Target: Protein-L-isoaspartate O-methyltransferase (Bacteroidota)

Target sequence: MNDDIEQREARLKVIERIAKKNDFRADVMAAMEAVERHKFIAEHQQEKAYRDKPLPIDAGQTISQITTVAAQTNLLDLQKGQKVLEIGTGSGYQTAILLELGYEVYSMERIEKLHLLARENLNKTGYDKAVLVYGDGFEGLPQYAPYDGILITCAAPEIPEKLKEQLAIGGRMVVPVGVYLQKMTVVERISKDDYHTSFEGHYHFVPMLKGKISDI

Starting binder, a 67-residue minibinder and the first running best: MKLEVDYEGLTEEQREMVAEFMEVFEEYEKAKEEYGDDVIIHNIDLPILRKAFDRFMKENGIEYVLR

Predicted structure:
Amino acid sequence: MNDDIEQREARLKVIERIAKKNDFRADVMAAMEAVERHKFIAEHQQEKAYRDKPLPIDAGQTISQITTVAAQTNLLDLQKGQKVLEIGTGSGYQTAILLELGYEVYSMERIEKLHLLARENLNKTGYDKAVLVYGDGFEGLPQYAPYDGILITCAAPEIPEKLKEQLAIGGRMVVPVGVYLQKMTVVERISKDDYHTSFEGHYHFVPMLKGKISDI
Amino acid sequence: MKLEVDYEGLTEEQREMVAEFMEVFEEYEKAKEEYGDDVIIHNIDLPILRKAFDRFMKENGIEYVLR
Repeated sequence: MNDDIEQREARLKVIERIAKKNDFRADVMAAMEAVERHKFIAEHQQEKAYRDKPLPIDAGQTISQITTVAAQTNLLDLQKGQKVLEIGTGSGYQTAILLELGYEVYSMERIEKLHLLARENLNKTGYDKAVLVYGDGFEGLPQYAPYDGILITCAAPEIPEKLKEQLAIGGRMVVPVGVYLQKMTVVERISKDDYHTSFEGHYHFVPMLKGKISDI
Repeated sequence: MKLEVDYEGLTEEQREMVAEFMEVFEEYEKAKEEYGDDVIIHNIDLPILRKAFDRFMKENGIEYVLR
């Protein structure tokens, strides 16, 4: 493997601790062990990679706490081969976790600098099979719909209606909802016109914003 | 942790948000006592939580004291 011994040992230790404190699926925890989180983090922050904390990345955004990534992934409740849309590619770490689980992954990022960063990180780590799209996450990707799962890694002010419509019947959307403090919300599409919504705790995420940003 | 605020002066929506924040503050205090000062729950540490609460209260024009 391409880990050095210290990074690998730290990763396995934090994942073991998270697994003991939570009732997450074994395949999710195995994916968390496999993906080298430190390779999605700036060089000057490498010593913090496995402290189970959110860390800053470019453009005022963050890579989520390891436990939060595991929790959102667990809530998706998908099986290998199923199709997932991720909103907020960020550094690409969550994207790599979804790919390690064997999902068919589509991922959107509205900030061009992060879209390019994620592509670089995913290529360098061998997680290059996702369809990465620079675009407005509120629109989703209807051309590839329906999705078995939709994972939103930014704070939506309300449940995004266009994304609900892109769920397959039986599919799940995992979304942090709220402006100031978020309720982790799971929306299940029961039938064409019927959805079930549940709440899975309070979280803090960066805002989900409309449109896309290009700097050059 | 104690909040001083005029609850009667709040809208129902504002009271609900204050209650949600206080619930998370209580969770954090329990976790801090059990696991130490650097605990992070669901992407939240105490500075983040205090800043989000202050932003909510300020944007809604609500005077308060949190001890």

Structures and binding outcomes here are all computed, not measured, so read every effect on binding as a prediction.

### Round 1: G9S

Q: What is the expected effect of G9S, a swap in a binder loop, on binding?

A: It is expected to have no real effect, and the running best stays as it is. Neither G9 nor S9 makes a steady contact with the target. A small polar side chain away from the interface probably has little to act on.

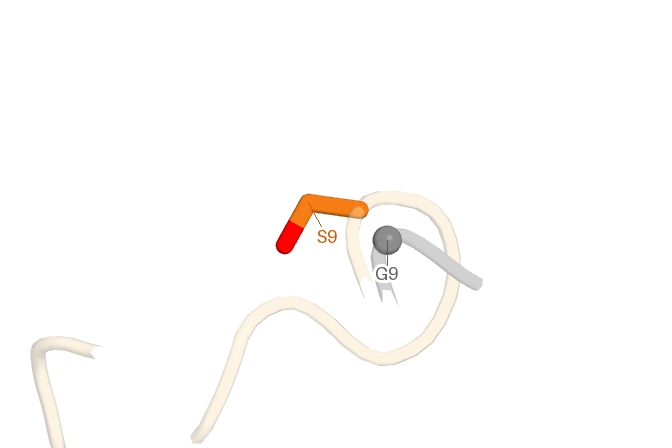
G9S, with the old side chain in gray and the new one in orange; no target residue (these are drawn in blue) is close enough to show. Throughout, dashed lines are the polar contacts of just the one model drawn; the text counts only contacts that most of the models share.

### Round 2: I40V

Q: Does I40V, in a binder loop, cost us anything in binding to the target?

A: No, a gain in binding is predicted, and V40 is carried forward. I40 packs against the target's K53, P54 and Q65, and its backbone hydrogen-bonds to Q65. V40 keeps that hydrogen bond and the packing on K53 and Q65, but gives up P54. Elsewhere, the binder's V24 loses its packing on the target's L181. The contacts therefore don't explain the gain; perhaps the smaller side chain simply fits more easily.

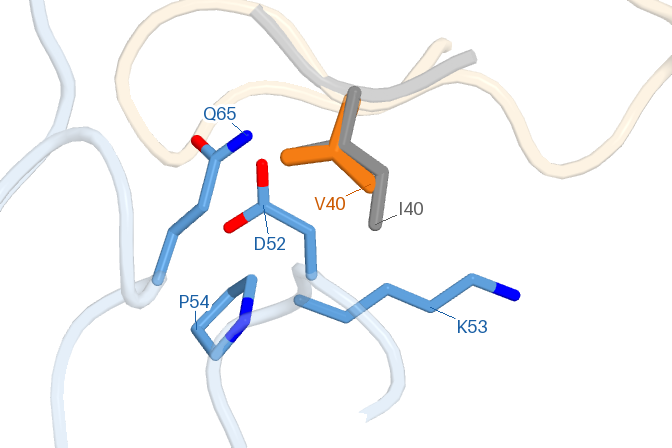
I40V beside target residues D52, K53, P54 and Q65.

### Round 3: Y35E and H42G

Q: Is predicted binding to the target worse or better with Y35E, in helix 1, and H42G, in a loop, made together?

A: Better, and both swaps are carried forward. Y35 has no steady target contact, while E35 forms a salt bridge with the target's K21, a natural pairing of opposite charges. H42 packs on the target's H202 and Y203, and its side chain hydrogen-bonds to the backbone of H202. G42 loses all that but keeps its backbone hydrogen bonds to Q65 and H204. The new salt bridge may drive the gain, but the pair can't be separated here.

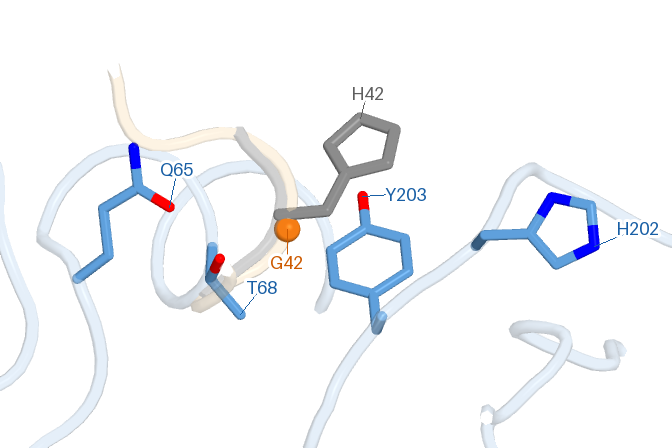
H42G beside target residues Q65, T68, H202 and Y203.

### Round 4: F21L and G42I

Q: Imagine a version of this binder that differs from the running best only by F21L, in helix 1, and G42I, in a loop. How would its predicted affinity for the target compare?

A: Far lower, so the running best stays. F21 packs on the target's Y180 and L181, and G42 makes backbone hydrogen bonds to Q65 and H204. With both swaps, the model finds no placement on the target that can be trusted, so there are no new contacts to read. Losing an aromatic ring and adding bulk at a glycine are both plausible causes, and neither is isolated.

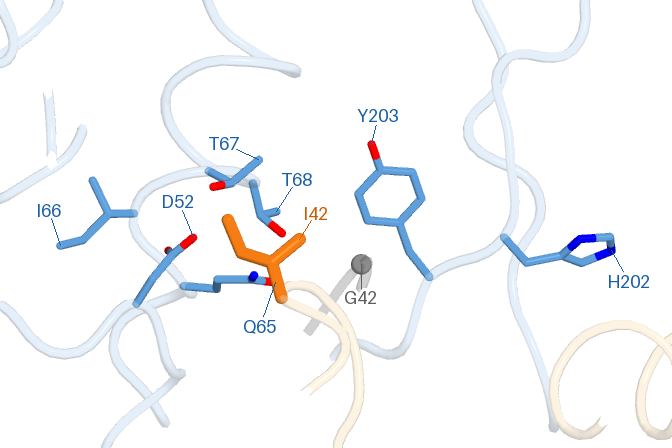
G42I, laid onto the earlier design's pose, with target residues Q65, H202 and Y203 among those drawn.

### Round 5: F56I

Q: Does F56I, in helix 2, undermine what the running best already does well against the target?

A: Yes, it is predicted to undermine it badly, and F56 stays. Both F56 and I56 pack on the target's Y180, so the list of contacts doesn't show the damage. What changes is the kind of contact: an aromatic ring against a tyrosine becomes a smaller, non-aromatic side chain, which is probably a poorer partner.

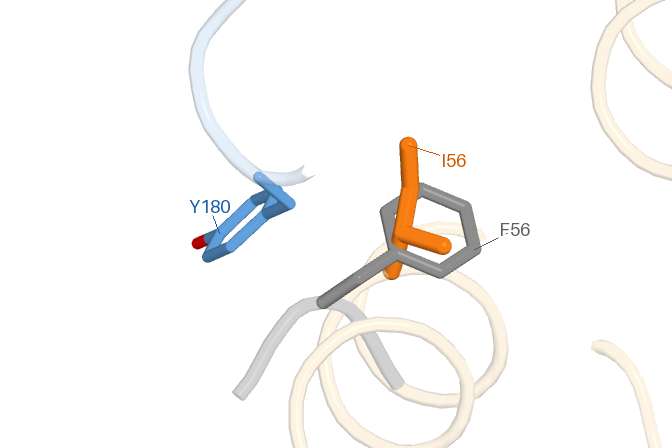
F56I beside target residue Y180.

### Round 6: D38S and V40Y

Q: What is the expected effect on binding of D38S and V40Y, two loop swaps made together?

A: Roughly none is expected, and the running best stays. D38 only grazes the target's K53, and S38 has no steady contact. Y40 packs on K53 and P54 where V40 packs on K53 and Q65, and the backbone hydrogen bond to Q65 survives. One packing partner seems to be traded for another.

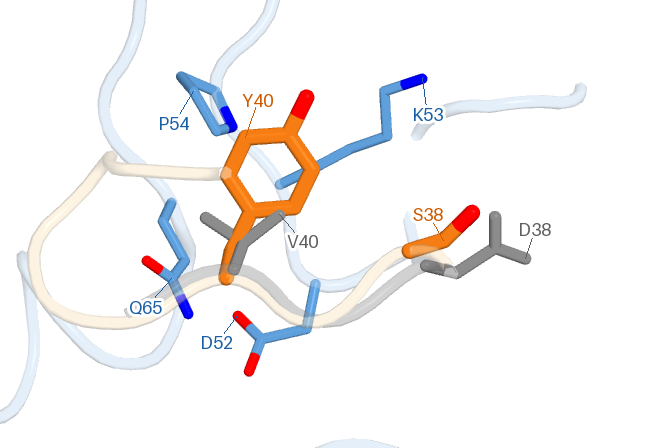
V40Y and D38S beside target residues D52, K53, P54 and Q65.

### Round 7: N43D and I48E

Q: Do N43D, in a loop, and I48E, in helix 2, cost us anything in binding to the target?

A: Yes, weaker binding is predicted, and neither swap is kept. The side chain of N43 hydrogen-bonds to the target's S64 and T68 and to the backbone of Q65 and H204. D43 keeps the bonds to T68 and the Q65 backbone, but loses those to S64 and H204. I48 packs on H204, while E48 has no steady contact. Replacing a greasy side chain with a charged one may hurt, but the two swaps can't be told apart.

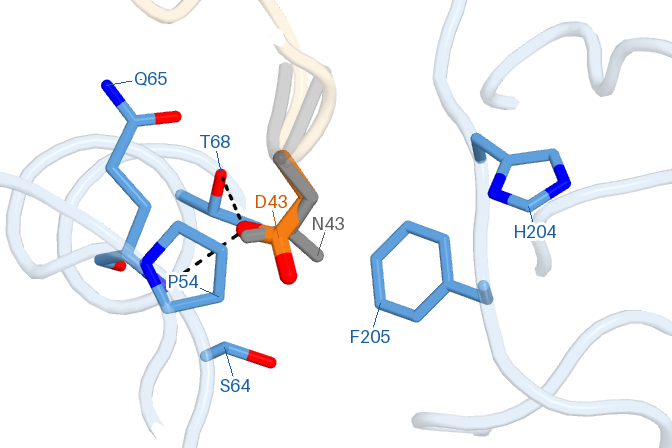
N43D beside target residues P54, S64, Q65, T68, H204 and F205.

### Round 8: V40I and G42H

Q: Is predicted binding worse or better with the loop swaps V40I and G42H together?

A: Worse, so V40 and G42 stay. I40 regains packing on the target's P54. H42 regains packing on H202 and Y203, along with a side-chain hydrogen bond to the H202 backbone. More contacts come with a weaker prediction, so contacts alone don't explain it. Extra bulk in this loop may carry a cost they don't show.

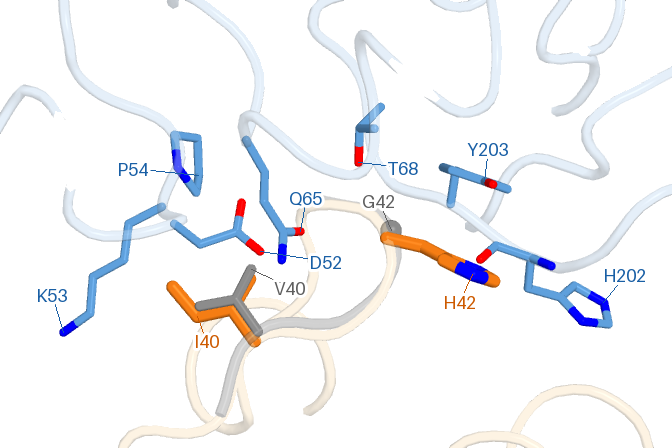
G42H and V40I, with target residues K53, P54, Q65, H202 and Y203 among those drawn.

### Round 9: E20F

Q: Imagine a version of this binder that differs from the running best only by E20F, in helix 1. How would its predicted affinity compare?

A: Lower, so E20 stays. E20 forms a salt bridge with the target's K183. F20 gives that up and packs on L181, K183 and H202 instead, and the binder's N43 and I44 pick up extra packing too. The added contacts don't account for the loss; a large aromatic ring may simply sit poorly here.

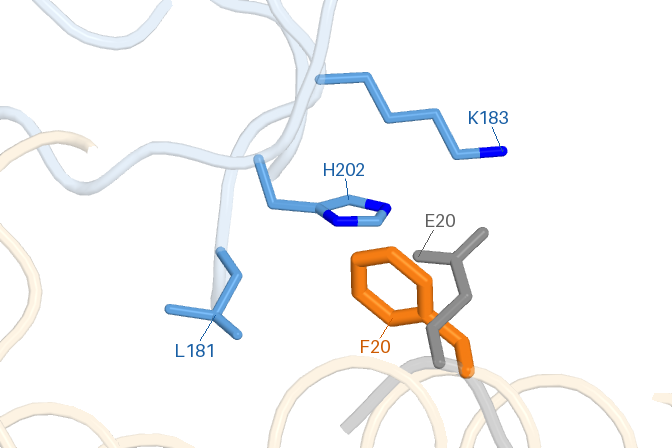
E20F beside target residues L181, K183 and H202.

### Round 10: N43D and E59V

Q: Do N43D, in a loop, and E59V, in helix 2, undermine what the running best does well?

A: Yes, severely, by prediction, and neither is kept. D43 still hydrogen-bonds to the target's S64 and T68 but loses its link to the H204 backbone. E59 packs on Y180 and hydrogen-bonds to it, whereas V59 hardly reaches it. Valine can't make a side-chain hydrogen bond, a likely part of the loss, though the swaps came together.

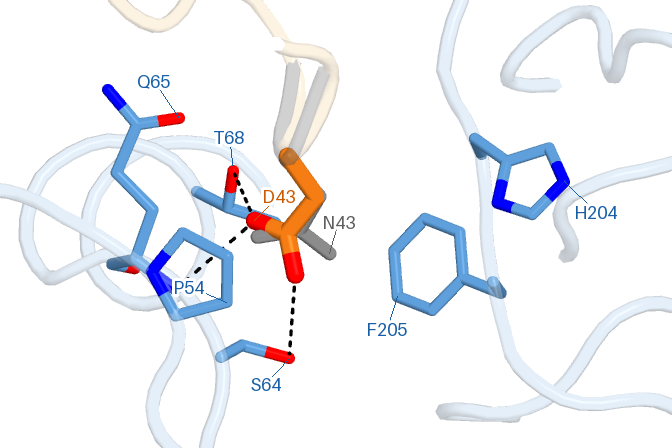
N43D, this time made alongside E59V, beside target residues P54, S64, Q65, T68, H204 and F205.

### Round 11: E20M and I41L

Q: What is the expected effect on binding of E20M, in helix 1, with I41L, in a loop?

A: Little or none is expected, and the running best stays. M20 swaps the salt bridge with the target's K183 for packing on L181 and H202. Position 41 only brushes Q65 either way. Greasy contact may make up for the lost charge pairing.

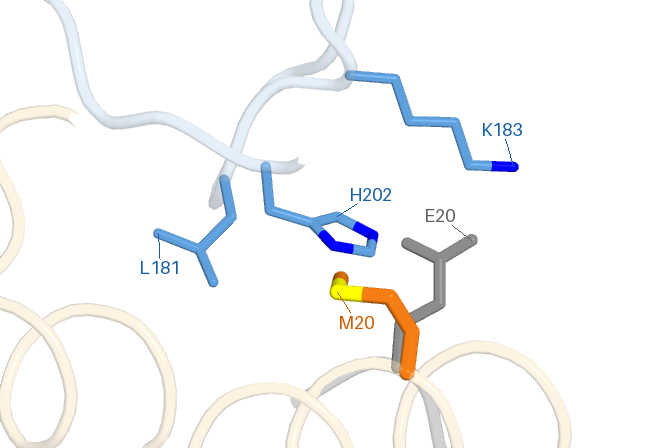
E20M beside target residues L181, K183 and H202.

### Round 12: N43S

Q: Does N43S, in a loop, cost us anything in binding to the target?

A: Yes, a large loss is predicted, and N43 stays. S43 keeps only its backbone hydrogen bond to the target's Q65. The side-chain bonds to S64, T68 and the backbones of Q65 and H204 all go, as does the packing on S64 and T68. Serine is polar too, but probably too short to replace asparagine. This swap was made alone, so the loss belongs to it.

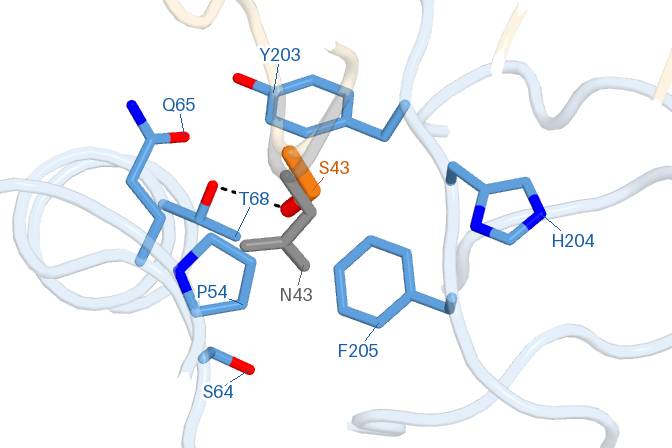
N43S, with target residues S64, Q65, T68 and H204 among those drawn.

### Round 13: L49Y and E59R

Q: Is predicted binding worse or better with L49Y and E59R, both in helix 2?

A: Far worse, so neither is kept. Y49 gains packing on the target's L181, but R59 barely meets Y180, where E59 packs and hydrogen-bonds. N43 also loses its hydrogen bonds to S64 and T68. Lost polar contacts probably outweigh the gain, though neither swap can be blamed alone.

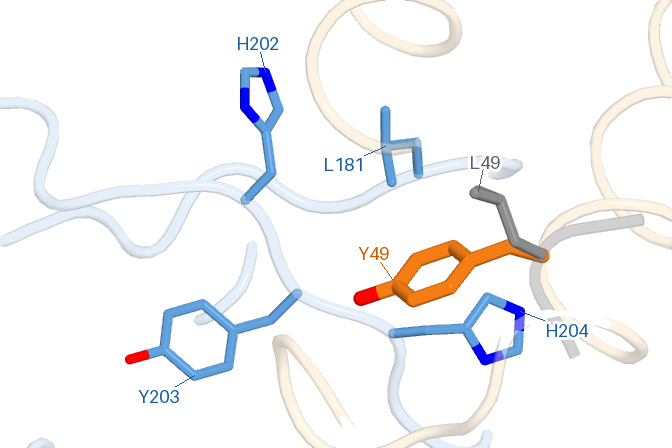
L49Y beside target residues L181, H202, Y203 and H204.

### Round 14: I44M

Q: Imagine a version of this binder that differs from the running best only by I44M, in a loop. How would its predicted affinity compare?

A: Higher, and M44 is carried forward. I44 packs on the target's Y203 and H204; M44 keeps both and adds L181. Methionine's longer, flexible, greasy side chain likely helps it reach that extra partner.

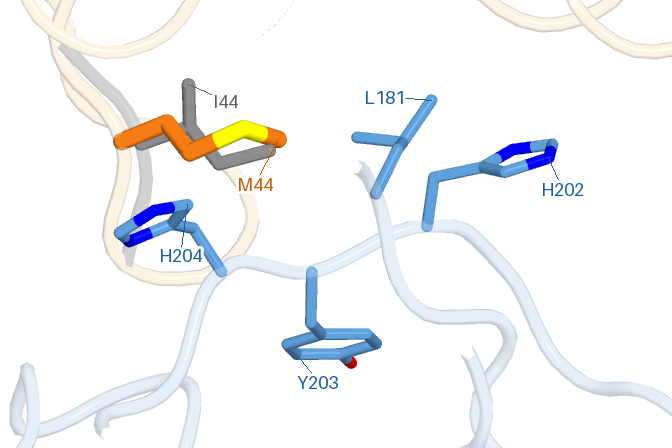
I44M beside target residues L181, H202, Y203 and H204.

### Round 15: G42K and N43D

Q: Do the neighboring loop swaps G42K and N43D undermine what the running best does well?

A: Yes, heavily, by prediction, and both are dropped. K42 packs on the target's H202 and Y203 but loses the backbone hydrogen bond to H204. D43 loses its side-chain bonds to S64 and the H204 backbone. Fewer polar links may explain the drop, but not which swap matters more.

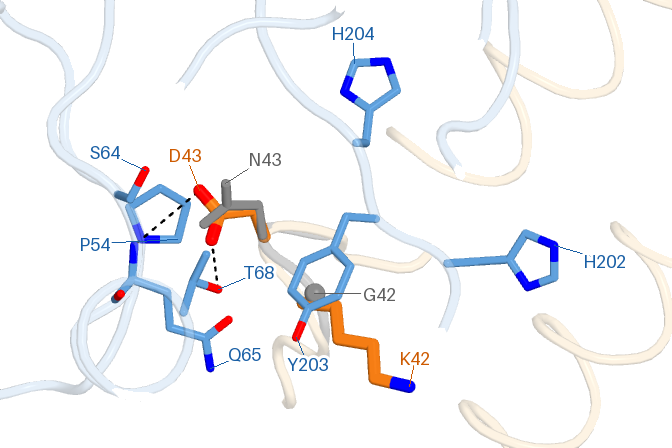
N43D and G42K, with target residues S64, T68, H202, Y203 and H204 among those drawn.

### Round 16: R55S

Q: What is the expected effect of R55S, in helix 2, on binding?

A: Essentially none is expected, and the running best stays. Both R55 and S55 pack on the target's Y180, so the long charged side chain appears dispensable.

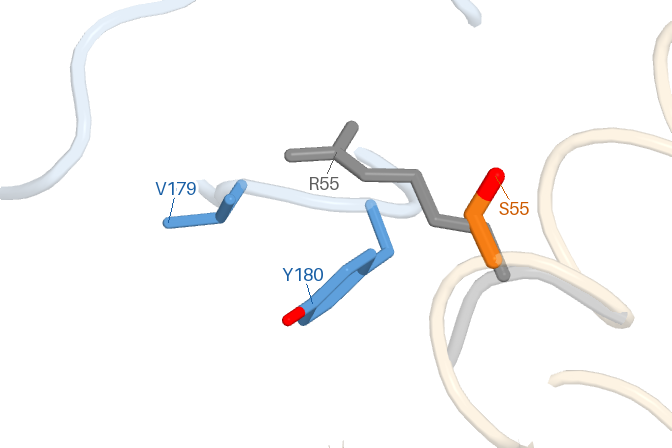
R55S beside target residues V179 and Y180.

### Round 17: E20Q and E26D

Q: Do E20Q and E26D, both in helix 1, cost us anything in binding?

A: No clear cost is predicted, and the running best stays. E20 now packs on the target's K183, forms a salt bridge with it and hydrogen-bonds to H202. Q20 only skims those residues and L181. Position 26 has no steady contact either way. The salt bridge seems to add little.

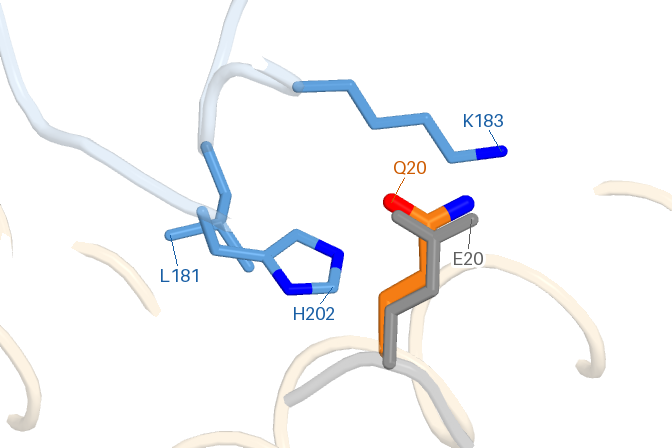
E20Q beside target residues L181, K183 and H202.

### Round 18: E20S

Q: Is predicted binding worse or better with E20S, in helix 1?

A: Neither; it is about unchanged, and E20 stays. S20 keeps only packing on the target's H202, losing the salt bridge with K183. With this swap made alone, the charge again looks unnecessary.

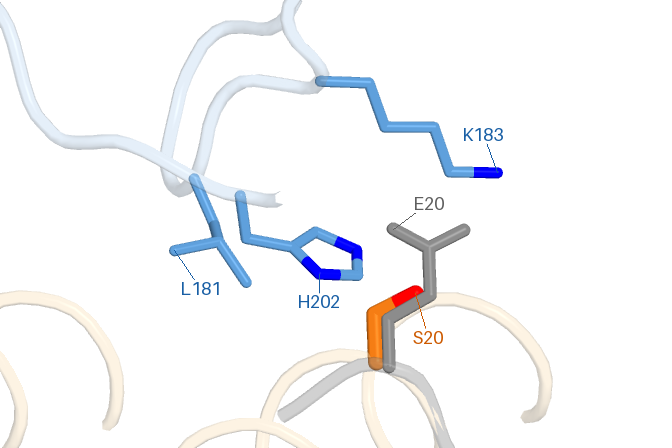
E20S beside target residues L181, K183 and H202.

### The overall best

The best design is the running best from round 14, carrying I40V, Y35E, H42G and I44M. It is predicted to bind far better than the starting binder.

Final sequence: MKLEVDYEGLTEEQREMVAEFMEVFEEYEKAKEEEGDDVVIGNMDLPILRKAFDRFMKENGIEYVLR

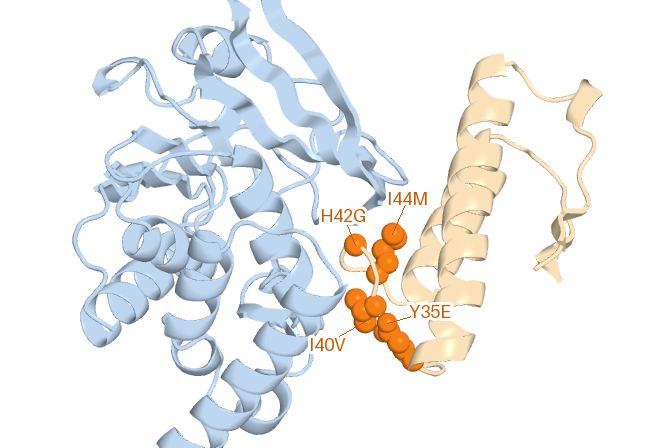
The whole final complex, with the target in pale blue, the binder in pale orange and the side chains that differ from the start as orange spheres.

### What this target wants

Q: What do the predictions favor in a binder for this target?

A: They favor asparagine at 43, where its side chain reaches the target's S64, T68 and the backbones of Q65 and H204. Serine alone fails badly, and aspartate loses ground every time, though always with a second swap. They favor an aromatic ring at 56 against Y180. Glutamate at 59 also looks valuable there, but its replacements were never tested alone.

At 44, a long greasy side chain that meets L181, Y203 and H204 is favored. At 40, valine beats isoleucine, while tyrosine, tested with D38S, roughly holds. Glycine at 42 and glutamate at 35, facing K21, arrived together, so their shares are unknown; every bulkier side chain later tried at 42 came with a second swap and a loss.

Position 20 tolerates serine, and apparently methionine and glutamine, but not phenylalanine. Positions 9 and 55 accept serine. Avoid trimming the 43 side chain or the 56 ring, and don't assume that more contacts mean stronger predicted binding.